Editing a nanobody against a bacterial HNH endonuclease

The starting design is a nanobody that sits against a loop-rich stretch of a bacterial HNH endonuclease. The structures and binding effects described here all come from computation, not measurement.

Target sequence: MPIRAENRYFYPIDWPQLSRTIRFKRAKGRCETCGRRHLARVRVLPDGRWIDLAVGDAWRDRRGRHSAWPDIIEVSRGKISVVVLACCHRDRDPVNNHISNLAAWCQWCNLDADRPSQRRRAGMTIKMRRSIGDLFSGPYRRW

Starting nanobody: QVQLQESGGGLVQAGGSLRLSCAASGNIFSVRSRGWYRQAPGKEREFVAAIDSDGRIFYADSVKGRFTISRDNAKNTVYLQMNSLKPEDTAVYYCASPAGLYWGQGTQVTVSS

Here is the predicted structure of the unmutated complex.
Amino acid sequence: MPIRAENRYFYPIDWPQLSRTIRFKRAKGRCETCGRRHLARVRVLPDGRWIDLAVGDAWRDRRGRHSAWPDIIEVSRGKISVVVLACCHRDRDPVNNHISNLAAWCQWCNLDADRPSQRRRAGMTIKMRRSIGDLFSGPYRRW
Amino acid sequence: QVQLQESGGGLVQAGGSLRLSCAASGNIFSVRSRGWYRQAPGKEREFVAAIDSDGRIFYADSVKGRFTISRDNAKNTVYLQMNSLKPEDTAVYYCASPAGLYWGQGTQVTVSS
């Protein structure tokens, strides 16, 4: 997982070990939203449906729920990709490293989580939230 | 590796019935789910019906109410019961794995008017 340079200050020194723990001990090598297995080869359709090429026996939607089978044209538009799990911040705030704010997400679920709120979160992270007196700030857990 | 083999095709008059079979051999755990597709001459291959490993069933709108898919896990075989056949159902019917990686050779179904 690439860490942007302006965010490196917020990551704890033990991040590589924390990341491995979240992805492989807590999440057991699966995306915590859709269930895709780390390093599995999957076919992914433009509409987000996917199937695991090695062990999959059903097409699944973006959330990992069973989905309708595609027609042959839809299958032909699919791409084969390797699933890569990253340890991600659920609220997109790299200061908050509490384990409840960390998620093991595949690249698709990580991208989906970024889309609607990234501008708002970036602004808040940089400026601290309003003057309501957040208890802590910094690169580690608040408590 | 997986091999899929269709059988049960043939010639039938409109209004008639046929039952297709799709037997799997090899690493059958990766193909417990199976789907049926068909291709008429000059047309693209289209989805017909599928059954997943949990027993969920899907049909194309054009065959709902006329076709029934089922599975016999002991024989590793999926069936397509085709009733009330129409000339428009004439095609080569293919059995396929869910990922589209394995296909049978196809079985011809011809419905005479």

Numbering runs sequentially along each chain, not by an antibody scheme. Binder S33, F47, A50, F58 and P98 gather around target W69. Binder S33 and Y37 hydrogen-bond to the backbone of target D57 and P70, respectively, and binder D54 and R56 to target H66. Framework residues R45 and W103 rest against target I72. Each design is made from the incumbent, the best so far, and compared with it.

The first edit is G to R at position 35, and in silico, affinity declines relative to the incumbent. Binder G35, in CDR1, only grazes target W69. With arginine the complex cannot be modelled reliably, perhaps because a long, charged side chain has no room beside that ring.

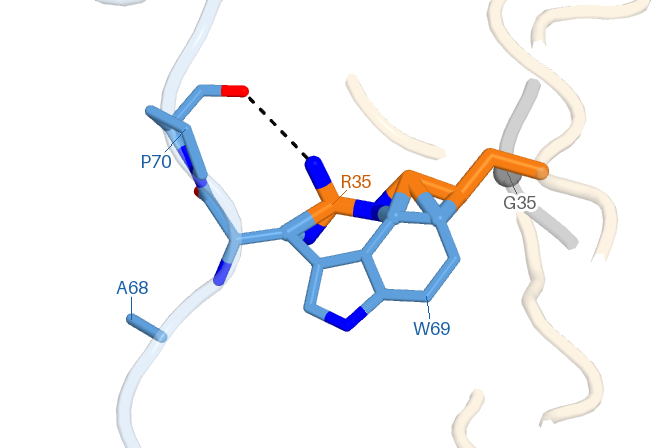
G to R at binder position 35 near target A68, W69 and P70, with the old side chain gray, the new one orange and target residues blue. Each close-up shows one of several predicted models, with close polar atoms joined by dashes; some don't hold up in repeat predictions, and the text doesn't count them.

Here is what R to H at position 34, G to F at 35 and A to F at 50 are predicted to do together: they lower affinity. All three original residues lie at or near target W69, with A50 in closest contact. No dependable placement emerges. Crowding by the new rings is plausible, but no single edit can be blamed.

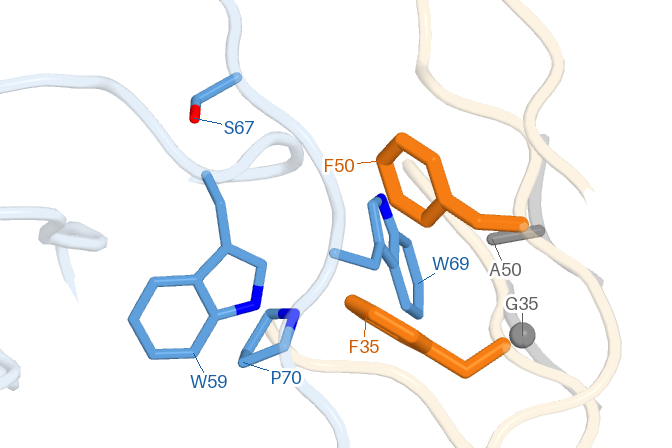
G to F at 35 and A to F at 50, laid onto the earlier pose, with target W59, S67, W69 and P70.

In silico, S to K at position 33, R to Y at 34 and I to Y at 51 should lower affinity. Binder S33 bonds to the backbone of target D57, while the other two only brush target W69. The variant's placement is uncertain, so the loss of that short polar link is only one possible cause.

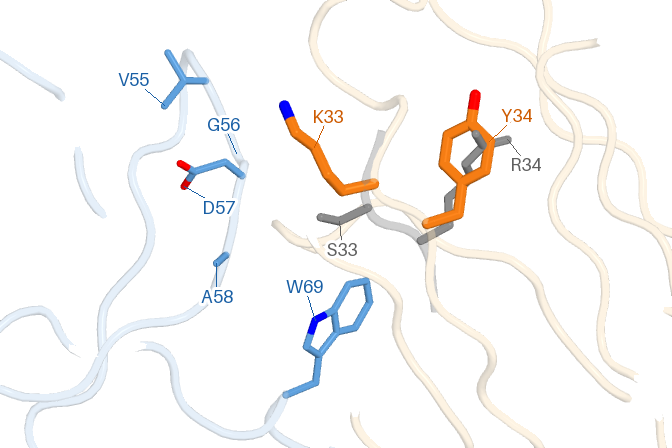
S to K at 33 and R to Y at 34, with target V55 through A58 and W69.

With F to L at position 58, predicted binding is weaker than the incumbent's. The CDR2 phenylalanine lies along target S67, A68 and W69, and leucine yields no trustworthy complex. A flat ring may suit this surface better than a branched chain.

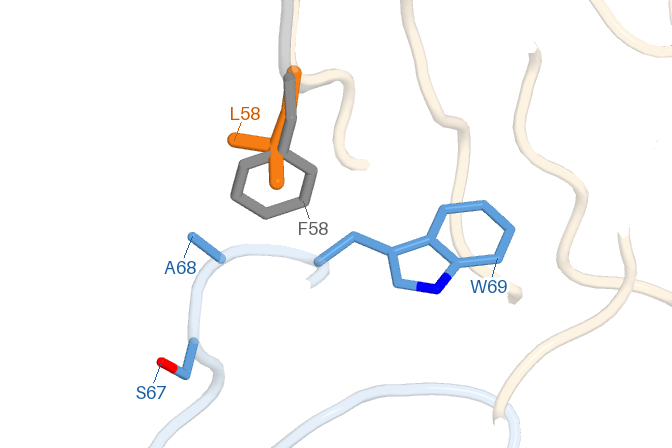
F to L at 58, with target S67, A68 and W69.

For G to F at position 100, computed affinity improves greatly. Glycine at this CDR3 position makes no lasting contact, whereas phenylalanine meets target W69, P70, I72 and V75. Covering that nonpolar patch probably drives the gain. Binder D52 also acquires hydrogen bonds to target H66 and W69, and binder Y37 trades target D71 for I72. Binder R56 loses its bond to H66, and P98 its contact with target I51. This design becomes the incumbent.

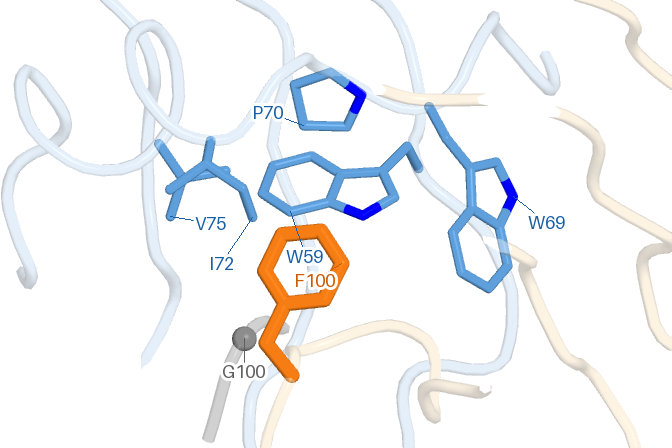
G to F at 100, with target W59, W69, P70, I72 and V75.

Changing F to Y at position 100 is predicted to lower affinity sharply. The ring's contacts with the nonpolar patch give way to an unresolved binding mode. Tyrosine adds only a hydroxyl, which may be costly to bury there without a hydrogen-bond partner.

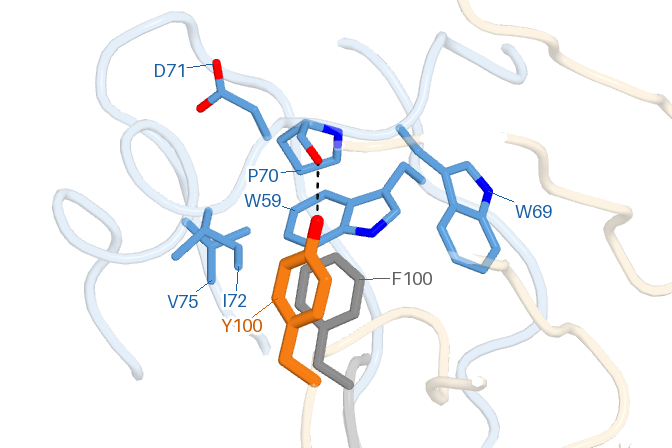
F to Y at 100, with target W59, W69 through I72, and V75.

In silico, G to F at position 35, now alone, should lower affinity greatly. The glycine skims target W69, and its replacement leaves no credible pose. As with arginine, the side chain is probably too large for the gap.

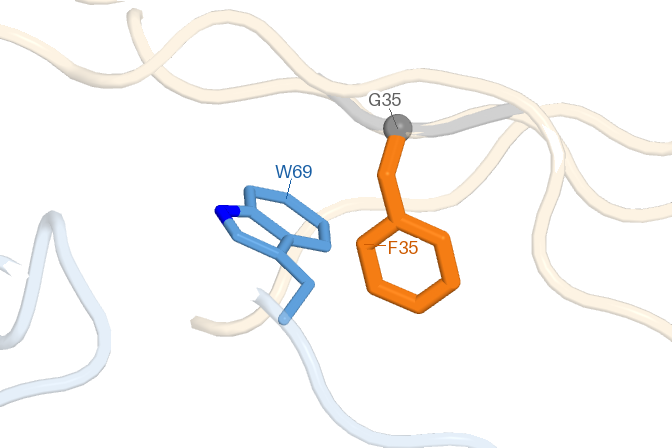
G to F at 35, laid onto the earlier pose, with target W69.

With S to Y at position 33, modelled binding is far weaker than the incumbent's. Serine bonds to the backbone of target D57, and the tyrosine variant has no reliable placement. Both carry a hydroxyl, but tyrosine holds it much farther out, on a ring that may not fit.

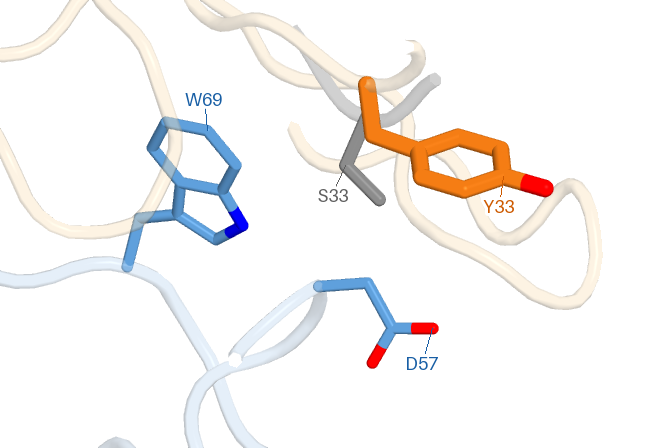
S to Y at 33, with target D57 and W69.

For D to E at position 52, computed affinity improves. Both acids, in CDR2, touch target A58 and hydrogen-bond to target H66 and W69, but glutamate shifts its packing from H66 to W69. The extra methylene may let it keep those bonds while lying against the tryptophan. Binder S33 regains packing with target D57, and binder D54 loses its bond to H66. This is the new incumbent.

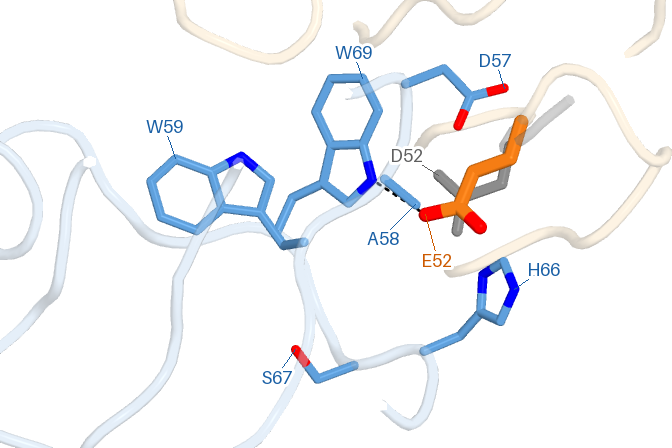
D to E at 52, with target D57, A58, W59, H66, S67 and W69.

Together, G to P at position 35, F to H at 58 and A to T at 99 are predicted to raise affinity. Compact proline sits against target W69, which glycine only grazed. Histidine keeps a flat ring at 58 and contacts W69 instead of target H66, S67 and A68. Threonine engages target I51 and L53, which alanine hardly reached. Binder R45 also gains a backbone-to-backbone hydrogen bond with target I72. Modest filling of gaps could explain the gain, though the credit cannot be divided. All three edits enter the incumbent.

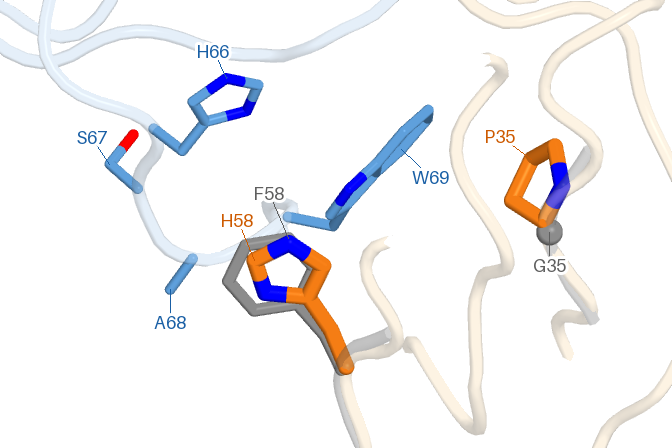
F to H at 58 and G to P at 35, with target H66 through W69.

In silico, S to P at position 33, S to L at 53 and P to A at 98 should lower affinity greatly. Both serines hydrogen-bond to target D57, and neither replacement does, although P33 touches D57 and W69. Binder A98 keeps the backbone bond to target W59 but leaves D57. Binder Y37 and R45 lose links to target I72, and T99 to target I51. Stripping the contacts around D57 may loosen the whole interface.

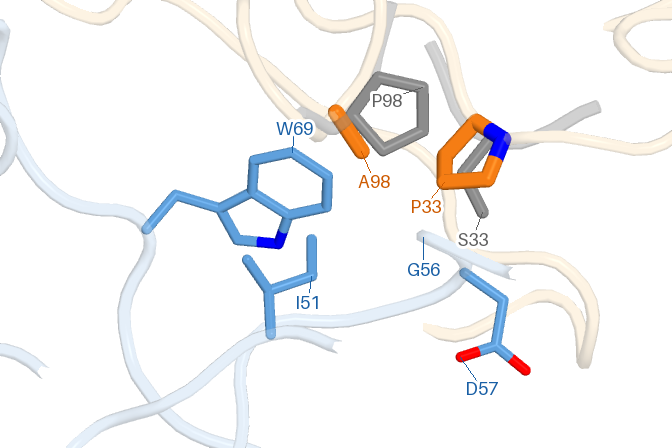
P to A at 98 and S to P at 33, with target I51, G56, D57 and W69.

With S to A at position 53, predicted binding is about level with the incumbent's. A hydrogen bond to target D57 becomes a simple packing contact. That bond therefore seems dispensable and is unlikely to explain the previous loss alone. The incumbent keeps serine.

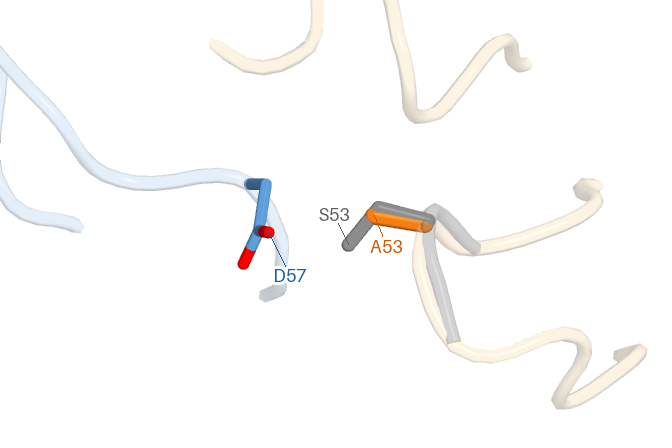
S to A at 53, with target D57.

For D to E at position 54, P to Y at 98 and F to Y at 100, computed affinity declines steeply. Position 54 stays marginal, near target H66. Binder Y98 meets target W59, W69 and V75 but lacks proline's backbone bond to W59, while Y100 loses steady contact altogether. Binder E52 also leaves W69. New contacts elsewhere, including binder R32 with target V55, do not compensate. The result fits the earlier loss with Y100 alone, though the other edits may contribute.

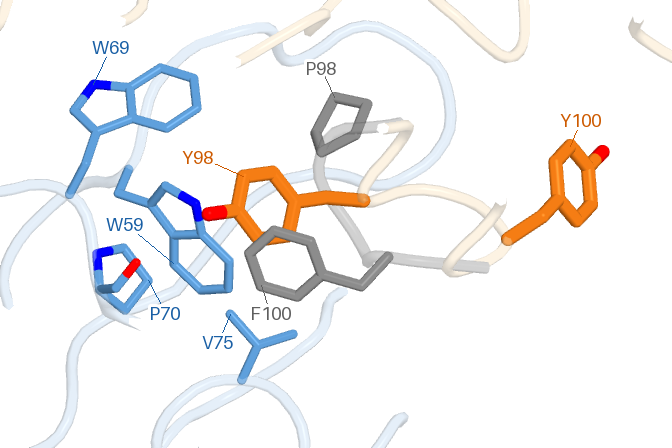
P to Y at 98 and F to Y at 100, with the earlier binder laid onto the new pose, and target W59, W69, P70 and V75.

Reverting E to D at position 52 is predicted to lower affinity sharply. Aspartate keeps the bond to target W69 but loses the one to H66, along with packing against A58 and W69. Binder R45 loses its backbone bond to target I72, and T99 its contact with target I51. Glutamate's reach seems to matter more in this background than when it was introduced.

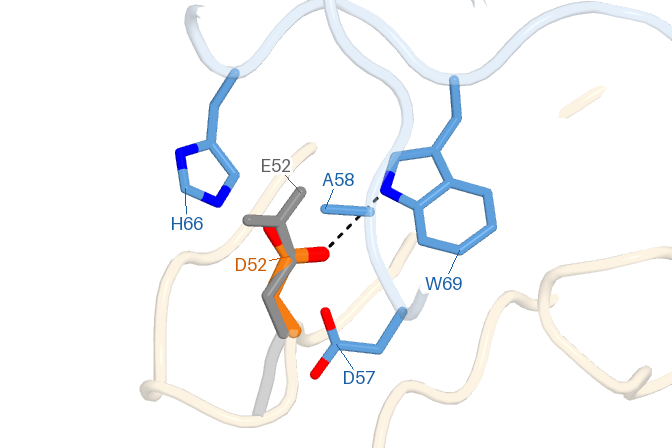
E to D at 52, with target D57, A58, H66 and W69.

In silico, T to W at position 99 should lower affinity. Tryptophan touches the same target residues, I51 and L53, so its bulk finds no new partner. Binder E44 loses contact with target I73, but the contacts do not clearly explain the decline.

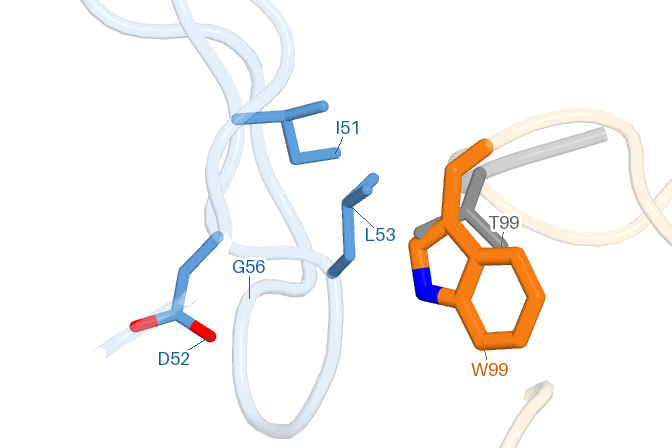
T to W at 99, with target I51, D52, L53 and G56.

With S to R at position 33, P to Y at 98 and F to Y at 100, modelled binding is far weaker. The nanobody shifts on the target. Binder R33 gives up target D57 for W69 and I72. Binder Y98 spreads over target W59, W69, I72 and V75, bonding to W59 and the P70 backbone, and Y100 moves toward target R43 and S76. Binder Y37 loses its hold on P70 and I72. The new contacts apparently cannot replace the original anchors.

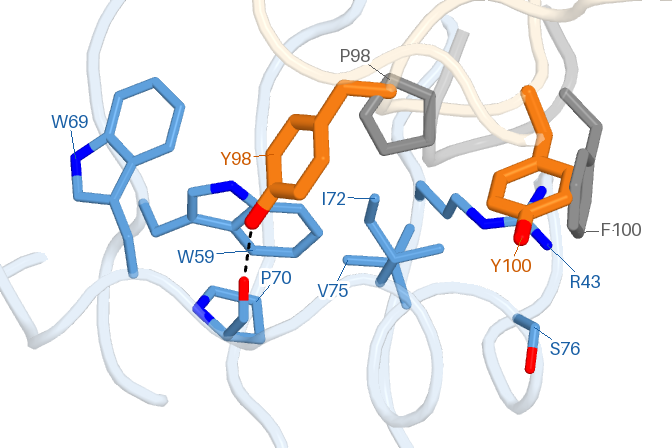
P to Y at 98 and F to Y at 100, with the earlier binder laid onto the new pose, and target R43, W59, W69, P70, I72, V75 and S76.

For A to G at position 50, H to Y at 58 and F to T at 100, computed affinity falls steeply. Binder A50 and H58 flank target W69, and F100 covers target W59, P70, I72 and V75. The variant cannot be placed with confidence. Shrinking 50 and 100 probably removes useful nonpolar surface, though the effects are not separable.

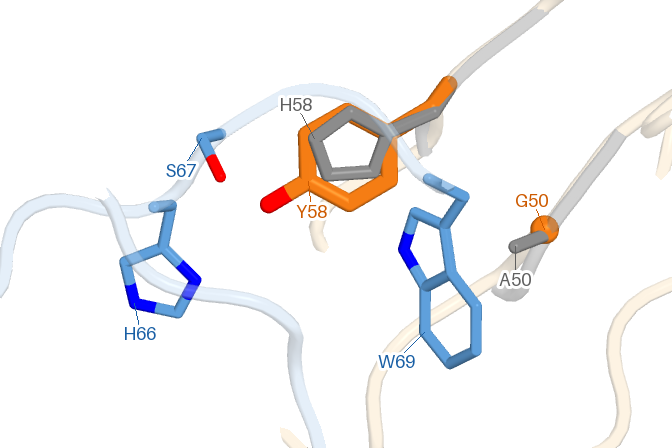
H to Y at 58 and A to G at 50, laid onto the earlier pose, with target H66, S67 and W69.

Changing S to L at position 30 is predicted to leave affinity about the same. The CDR1 serine has no steady contact, and leucine only brushes target A54. Binder E44 again loses target I73, suggesting that this contact matters little. The incumbent stays.

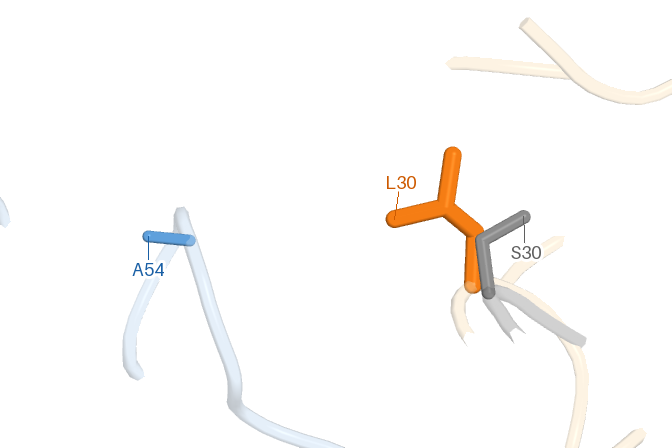
S to L at 30, with target A54.

The best design overall carries P35, E52, H58, T99 and F100. It has a confidently modelled interface and is predicted to bind far better than the start.

Final nanobody: QVQLQESGGGLVQAGGSLRLSCAASGNIFSVRSRPWYRQAPGKEREFVAAIESDGRIHYADSVKGRFTISRDNAKNTVYLQMNSLKPEDTAVYYCASPTFLYWGQGTQVTVSS

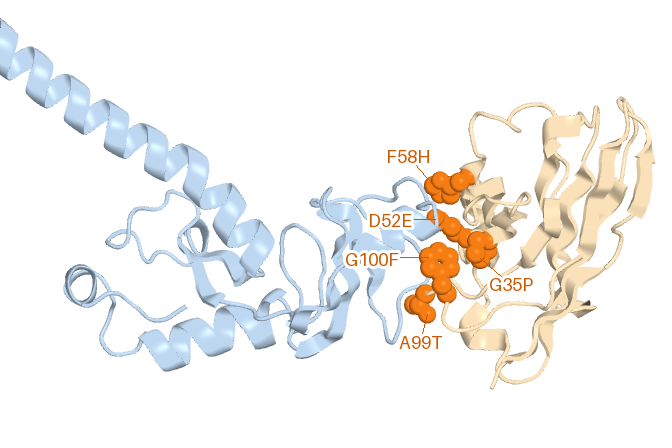
The whole final complex, with the target pale blue, the binder pale orange and side chains that differ from the start as orange spheres.

The predictions favor a binder that surrounds target W69 and covers the nonpolar patch of target W59, P70, I72 and V75. On the binder, the best-supported choices are phenylalanine at 100 for that patch and glutamate at 52 to bridge target H66 and W69. Compact P35, a flat ring at 58 and modestly sized T99, against target I51 and L53, are favored as a set. The predictions also favor keeping S33 at the target D57 backbone, A50 and P98 beside W69, and framework Y37, R45, F47 and W103 along target W69 to I72, although only S33 among these is edited alone. Positions 30 and 53 tolerate leucine and alanine, respectively. The changes to avoid are bulk at 33, 35 or 99, leucine at 58, a shorter acid at 52 and tyrosine at 100.